The target is a cadherin domain of Cadherin-23 from Homo sapiens.

Target sequence: HNQPYSVRIPENTPVGTPIFIVNATDPDLGAGGSVLYSFQPPSQFFAIDSARGIVTVIRELDYETTQAYQLTVNATDQDKTRPLSTLANLAIIITDVQDMDPIF

Starting binder sequence: SDVIKEAKALAKEVQKKIKKIKTPKEAKALIPKVEKTIKKLEGGGGGGPMPPDKQKLVITLIANDIALKAIAALLEAEESSS

This is the structural model for those sequences.
């Protein structure tokens, strides 16, 4: 299965908001063990928690500047003396938050 | 519980302050309190599974911790680049 991770968030999502959790239950992503997560390369707009895979907004988003981010998650299995690394894609789609024209 | 109220209050405080952070030191100043509160939430459970409402707060505070550390690192890099 080619199932890249995808999440849609509004451009006004606050900094510090958890938006996605990378799930290690996929057999190709560290099944059965402790996994450390990172973005490769690091993102200026999102960070990932190494232990739990929680993806968080770290800089204000702007739909007019960037409408989508393609991030690569590195998942490294830490339960073995020979750690195994896996890469997965995460697409973060920014949705436009428009103020309404005059309210009616 | 009291720990859940404390964690919710801290999450709101961090959200308010994150918008005002201009220096790495400001971001780093919040990290110890966030991490201490995470430990309080995790430490109260003993050997059992964590209740869903408590787990959600732990996720939120971990996101705050990650954001503060990442903001500090980005601000440090910007200081070196300017």
């Amino acid at each position: 299965h080619n199932q890249p991770y995808s999440v849609r968030i509004p451009e006004n999502t606050p900094v510090g908001t958890p938006i996605f959790i990378v799930n290690a239950t996929d057999p190709d992503l560290g099944a059965g063990g402790s996994v450390l997560y990172s973005f490769q390369p690091p993102s200026q707009f999102f960070a990932i928690d190494s232990a739990r895979g929680i993806v968080t907004v770290i800089r204000e988003l702007d739909y007019e500047t960037t409408q989508a981010y393609q991030l690569t998650v590195n998942a490294t299995d830490q339960d073995k003396t020979r750690p195994l690394s896996t890469l997965a894609n995460l697409a973060i789609i920014i949705t436009d938050v428009q103020d309404m024209d005059p309210i009616f | 519980s009291d720990v859940i109220k404390e964690a919710k209050a801290l999450a709101k405080e961090v959200q308010k302050k994150i918008k005002k952070i201009k220096t790495p030191k400001e971001a780093k100043a919040l990290i110890p309190k966030v991490e201490k509160t995470i430990k309080k939430l995790e430490g109260g459970g003993g050997g059992g599974p964590m209740p869903p409402d408590k787990q959600k707060l732990v996720i939120t505070l971990i996101a705050n911790d990650i954001a503060l550390k990442a903001i500090a690192a980005l601000l440090e890099a910007e200081e070196s680049s300017s």

Every structure and binding outcome described here is a computational prediction, not a measurement.

Problem. The starting minibinder is the reference, the design to beat. Which way does predicted affinity move with lysine in place of its Glu42 and leucine in place of its Asn64?

Solution. Sharply downward. Glu42, on helix 2, forms a salt bridge with target Arg52, while Asn64, on helix 3, grazes target Gly16. The mutant has no reliable placement. Repulsion between lysine and arginine is a plausible cause, though neither edit is tested alone.

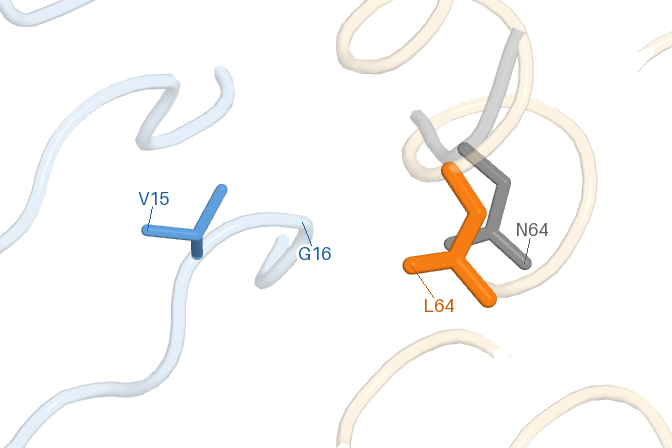
Leucine in place of Asn64 near target Val15 and Gly16, with the old side chain gray, the new one orange and target residues blue. In every panel, a dashed line is a polar contact in that particular model; a bond that most other predictions lack is treated as absent in the text.

Problem. Is aspartate in place of Glu78 a predicted upgrade over the reference?

Solution. No, it is a sideways move. This helix 3 glutamate only brushes target Arg59. The shorter aspartate loses that contact, which apparently contributes little.

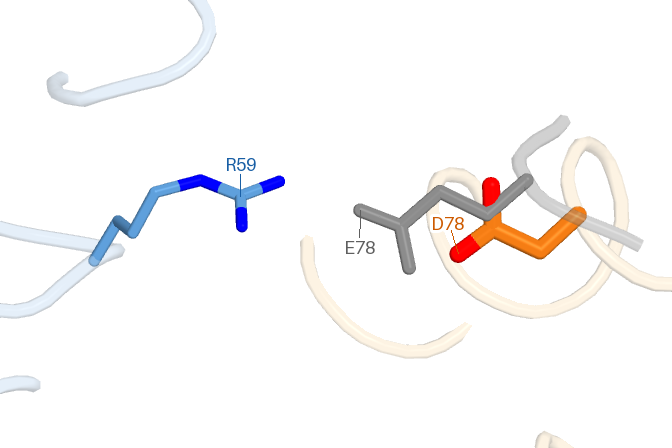
Aspartate in place of Glu78, with target Arg59.

Problem. What is the predicted binding consequence of tryptophan in place of Glu78?

Solution. Greatly reduced binding. The mutant cannot be placed with confidence. Since aspartate is tolerated, the ring's bulk or the lost negative charge near target Arg59 may be responsible.

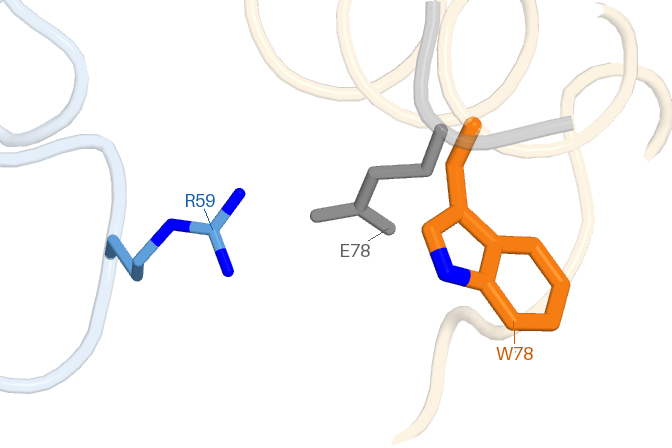
Tryptophan in place of Glu78, overlaid on the reference pose, with target Arg59.

Problem. Does valine in place of Ile59, with alanine in place of Asn64, help or hurt predicted binding?

Solution. It hurts. Ile59, on helix 3, rests against target Pro18 and Ile54, and Asn64 skims target Gly16. The mutant's pose is uncertain. Valine may underfill the hydrophobic patch, but alanine could also contribute.

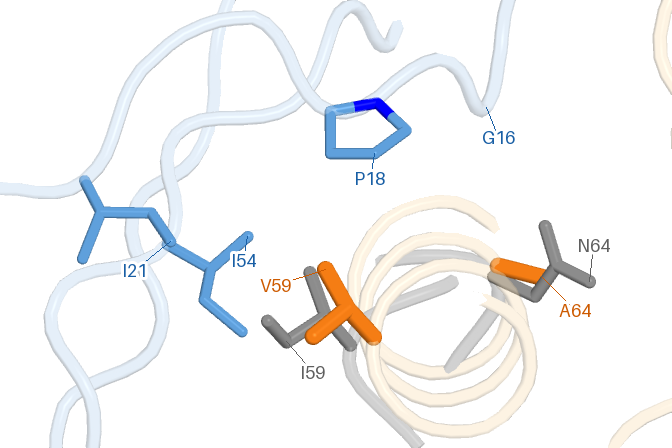
Valine in place of Ile59 and alanine in place of Asn64, with target Gly16, Pro18, Ile21 and Ile54.

Problem. Is tryptophan in place of Gln15, with tyrosines in place of Ile62 and Leu74, likely to strengthen binding?

Solution. No, it probably weakens it greatly. Gln15, on helix 1, hydrogen-bonds to the backbone of target Val15. On helix 3, Ile62 lies against target Asp49, Arg52 and Ile54, while Leu74 grazes target Gln44, Ile58 and Arg59. No dependable pose emerges, perhaps because an added ring crowds the interface.

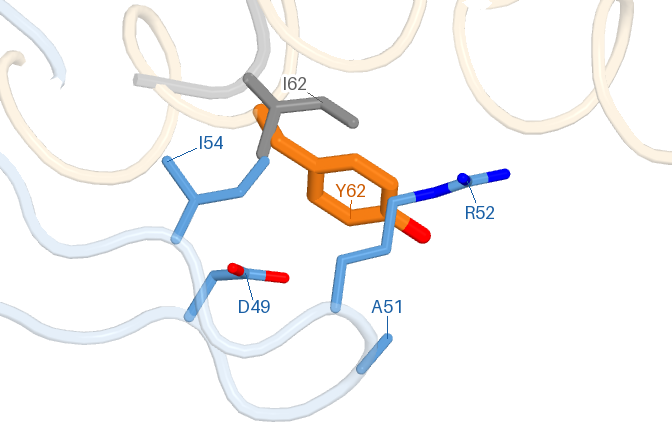
Tyrosine in place of Ile62, with target Asp49, Arg52 and Ile54.

Problem. Would a mutant with tryptophan in place of Ile62 and tyrosine in place of Ile66 be expected to bind less well than the reference?

Solution. Yes, less well. These helix 3 neighbours both meet target Asp49, and Ile66 also covers target Ala47. The mutant's placement is unresolved. Two large rings may hold the helix away from the target's strands.

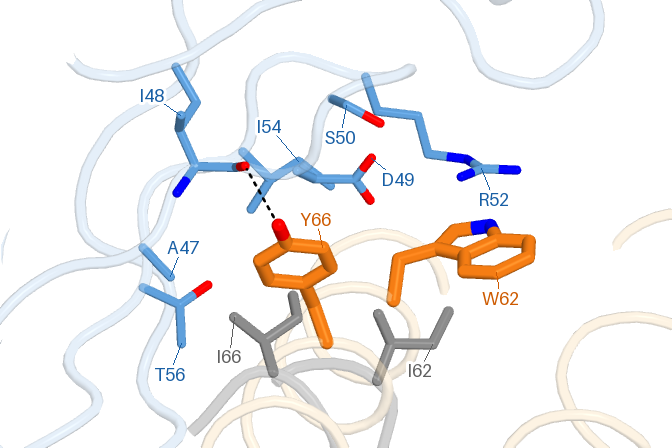
Tryptophan in place of Ile62 and tyrosine in place of Ile66, with target Ala47, Asp49, Arg52 and Ile54.

Problem. Where does predicted affinity go with tryptophan in place of Gln15, aspartate in place of Glu42 and histidine in place of Asn64?

Solution. It stays about level. Trp15 trades the hydrogen bond to target Val15 for packing against target Pro14. Asp42 keeps the salt bridge to target Arg52, and His64 still skims target Gly16. Each contact is kept or replaced, which may explain the tie. The reference stands.

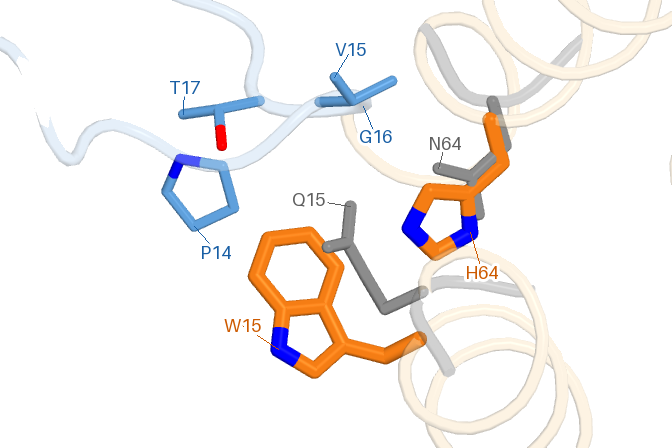
Tryptophan in place of Gln15 and histidine in place of Asn64, with target Pro14, Val15 and Gly16.

Problem. Is a mutant with threonine in place of Ile18, histidine in place of Asn64 and glycine in place of Ile66 a predicted upgrade?

Solution. No, it is a large downgrade, without a trustworthy pose. Ile18, on helix 1, normally leans on target Val15, and Ile66 on target Ala47 and Asp49. Histidine has already been tolerated, so lost hydrophobic packing or glycine's tendency to loosen helices seems the likelier cause.

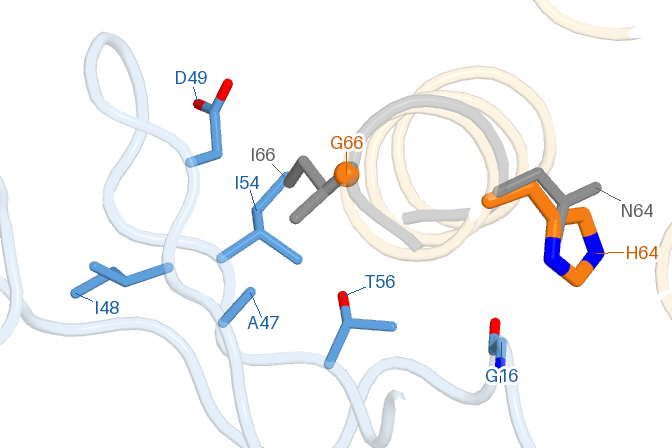
Glycine in place of Ile66 and histidine in place of Asn64, overlaid on the reference pose, with target Gly16, Ala47 and Asp49.

Problem. What is the expected effect on binding of leucine in place of Ile62, arginine in place of Ala70 and tyrosine in place of Leu74?

Solution. Greatly reduced binding, with no clear pose. Ala70, on helix 3, sits against target Ile58, where a long, charged side chain may not fit. Leucine's different branching against target Ile54, or the tyrosine, could also matter.

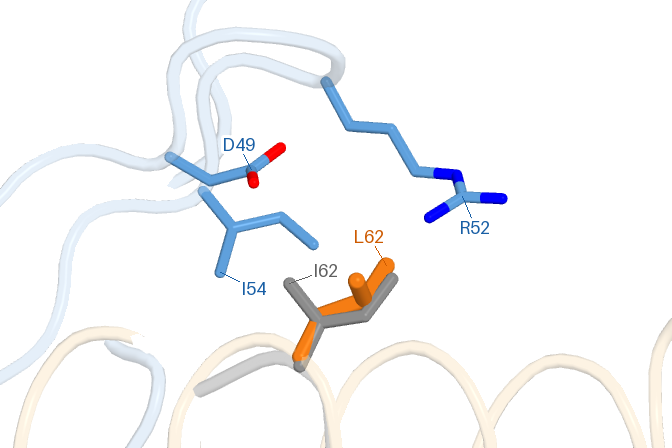
Leucine in place of Ile62, overlaid on the reference pose, with target Asp49, Arg52 and Ile54.

Problem. Does threonine in place of Ile66 help or hurt in the prediction?

Solution. It helps, and this mutant becomes the reference. Isoleucine presses on both target Ala47 and Asp49, whereas threonine keeps only Ala47. A smaller, partly polar branched side chain may preserve useful packing without pushing hydrocarbon against a carboxylate.

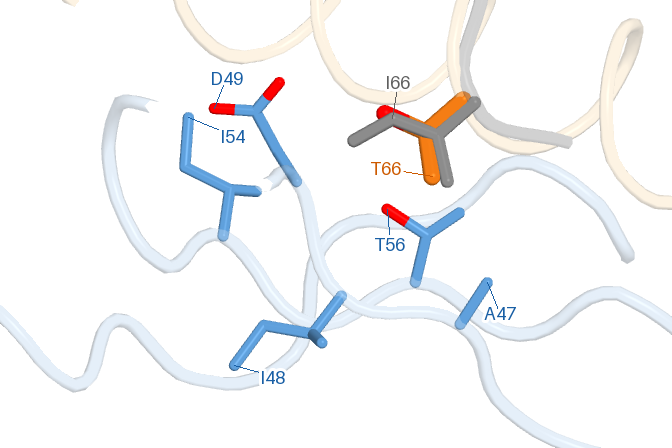
Threonine in place of Ile66, with target Ala47, Asp49 and Thr56.

Problem. Is aspartate in place of Glu42 likely to strengthen binding?

Solution. No, it is probably neutral, and glutamate stays. Both acids form the salt bridge with target Arg52, suggesting that charge matters more here than length.

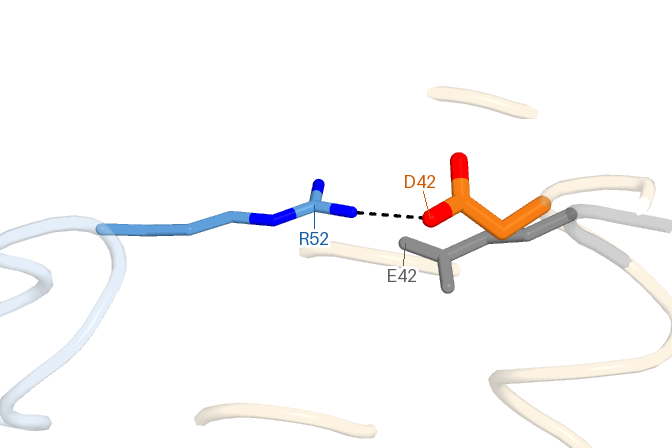
Aspartate in place of Glu42, with target Arg52.

Problem. Would arginine in place of Glu42, leucine in place of Ile59 and serine in place of Ala70 lower predicted binding?

Solution. Yes, by a wide margin, and the pose becomes unreliable. The edits remove the acid facing target Arg52, reshape the side chain now covering target Pro18, Ile21 and Ile54, and add a hydroxyl where alanine meets target Ile58. Charge reversal is again a suspect, though not isolated.

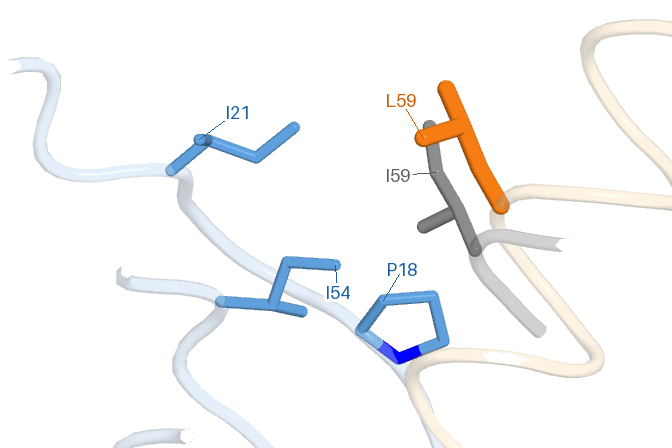
Leucine in place of Ile59, with target Pro18, Ile21 and Ile54.

Problem. Which way does computed affinity shift with arginine in place of Gln15, glutamate in place of Ile59 and tyrosine in place of Ala67?

Solution. Steeply downward. No convincing pose remains, and Gln15's hydrogen bond is only one thing at stake. Glutamate brings charge to Ile59's hydrophobic patch, while tyrosine may overcrowd the helix 3 site where Ala67 lightly meets target Gly16, Thr56, Val57 and Ile58.

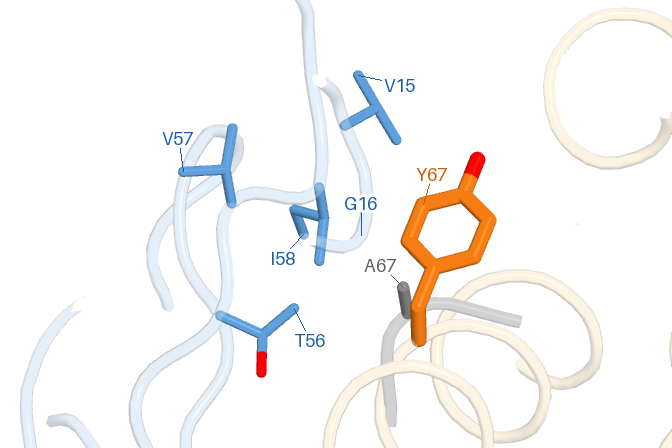
Tyrosine in place of Ala67, with target Gly16, Thr56, Val57 and Ile58.

Problem. Is asparagine in place of Thr60, with lysine in place of Asn64, a predicted upgrade?

Solution. Yes, and both edits enter the reference. On helix 3, Asn60 brushes target Pro18 just as threonine does. Lys64 turns a glancing contact with target Gly16 into a hydrogen bond to its backbone. Lysine's reach offers a plausible explanation, but the edits are not separated.

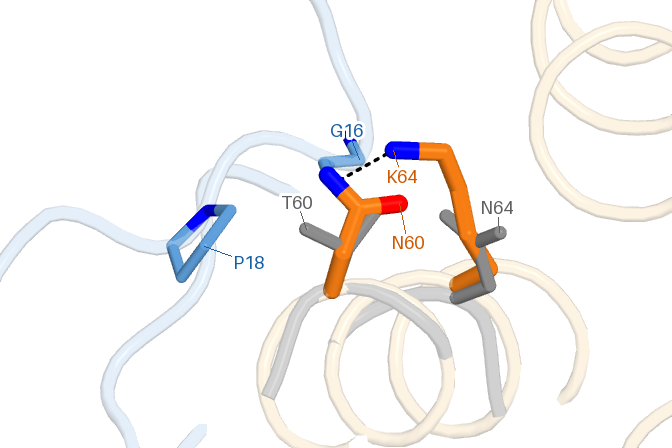
Asparagine in place of Thr60 and lysine in place of Asn64, with target Gly16 and Pro18.

Problem. What is predicted for binding with arginine in place of Glu42, phenylalanine in place of Lys64 and glycine in place of Ala67?

Solution. Much reduced binding. Arg42 puts positive charge beside target Arg52, Phe64 rests on target Gly16 without the hydrogen bond, and Gly67 grazes only target Thr56 and Ile58. The binder gains a hydrogen bond from Ala63's backbone to target Thr56, and Thr66 meets target Asp49, but these apparently cannot compensate.

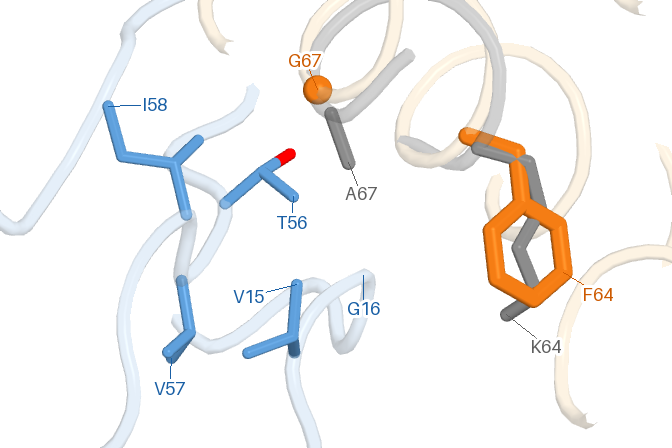
Phenylalanine in place of Lys64 and glycine in place of Ala67, with target Gly16, Thr56 and Ile58.

Problem. Do arginine in place of Gln55, alanine in place of Ser80 and asparagine in place of Ser81 help or hurt modelled binding?

Solution. They help, and all three join the reference. None of these helix 3 positions holds a stable target contact before or after. Binder Thr66 gains packing against target Thr56, but the contacts do not explain how the edits produce the improvement.

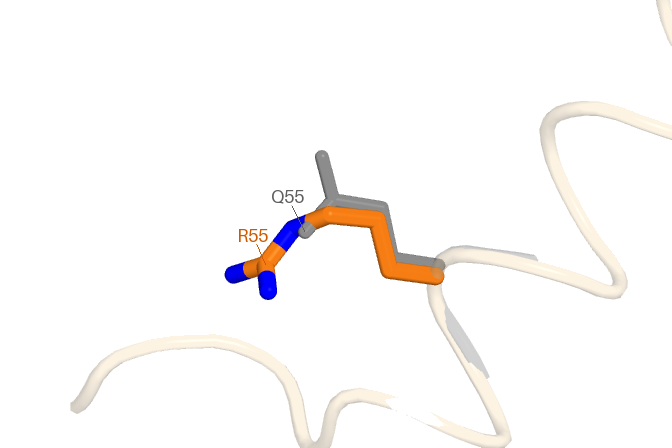
Arginine in place of Gln55, with no target residue near enough to draw.

Problem. Is aspartate in place of Glu42, with serine in place of Ala67, likely to strengthen binding?

Solution. No, it probably weakens it greatly, leaving the pose in doubt. Aspartate pairs with target Arg52 in earlier mutants, so suspicion falls on serine. Its hydroxyl and weaker helix preference may suit the site beside target Val57 and Ile58 poorly.

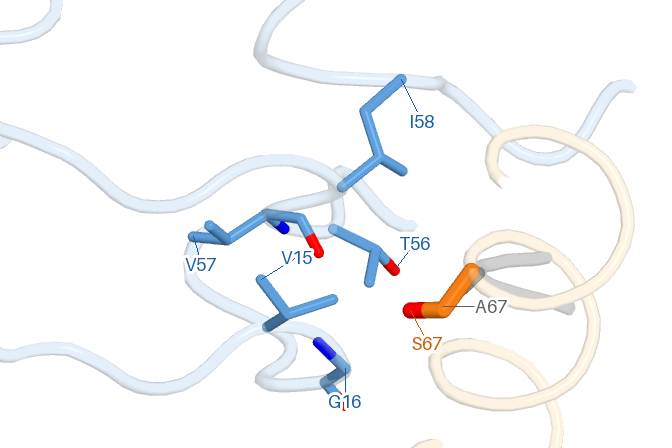
Serine in place of Ala67, overlaid on the reference pose, with target Gly16, Thr56, Val57 and Ile58.

Problem. Would a mutant with leucine in place of Asp2 and serine in place of Gly48 be expected to bind less well?

Solution. No, about as well, and neither edit is kept. Position 2, on helix 1, and position 48, in a loop, make no lasting target contact in either design.

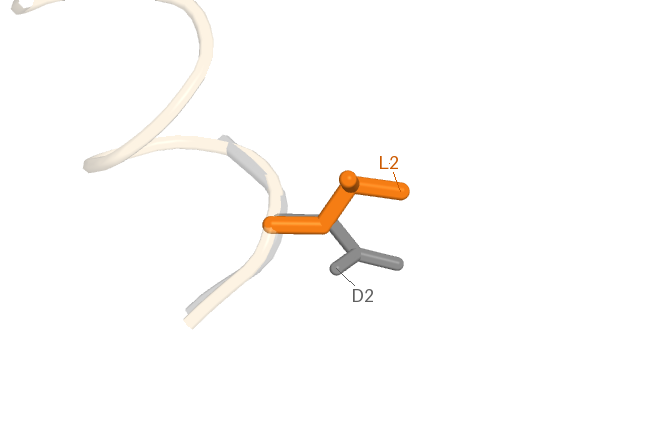
Leucine in place of Asp2, with no target residue close enough to show.

Problem. How does predicted affinity move with leucine in place of Asp2 and asparagine in place of Leu74?

Solution. It stays put, as does the reference. Leu2 remains uninvolved. Leu74 now has no regular target contact, and asparagine adds only a brush with target Arg59, apparently too slight to matter.

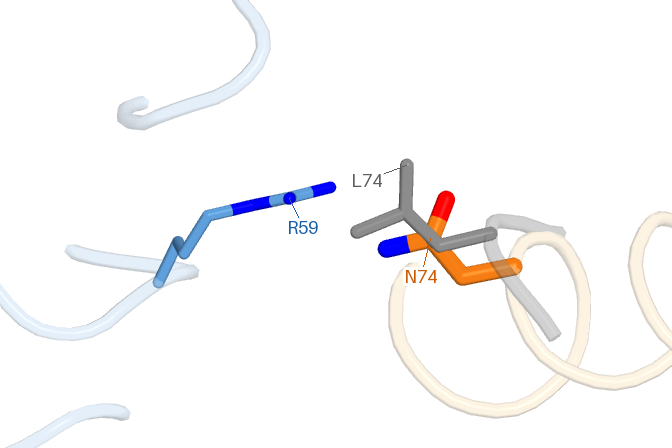
Asparagine in place of Leu74, with target Arg59.

The best design overall carries Arg55, Asn60, Lys64, Thr66, Ala80 and Asn81. It is predicted to bind far better than the starting binder, with a confidently modelled interface.

Final binder sequence: SDVIKEAKALAKEVQKKIKKIKTPKEAKALIPKVEKTIKKLEGGGGGGPMPPDKRKLVINLIAKDTALKAIAALLEAEEANS

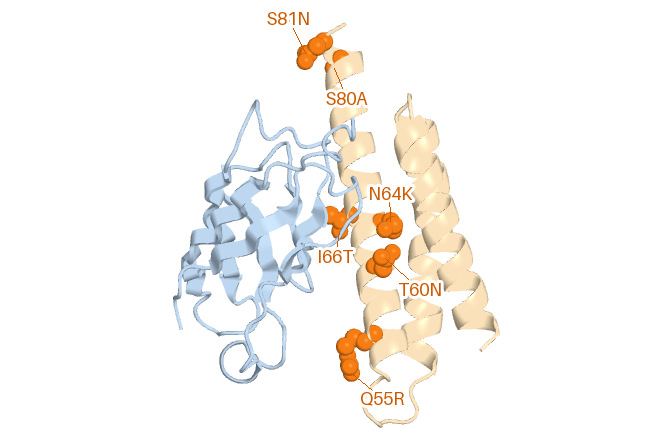
The final complex, with the target pale blue, the binder pale orange and side chains that differ from the start as orange spheres.

The predictions favor compact side chains along binder helix 3: Ile59 against target Pro18, Ile21 and Ile54; Ile62 against target Asp49, Arg52 and Ile54; Ala63 against target Pro18 and Thr56; Thr66 against target Ala47 and Thr56; and Ala70 against target Ile58. They also favor keeping Ala67 and an acid at binder position 42, opposite target Arg52. The target's Val15 and Gly16 loop is met by packing from binder Ile18 and hydrogen bonds from binder Gln15 and Lys64, although tryptophan can be tolerated at 15.

The predictions argue against tryptophan at binder position 78 and, from combined edits only, against positive charge at 42, aromatic rings at 62, 66 or 67, glycine at 66 or 67, and charged side chains at 59 or 70.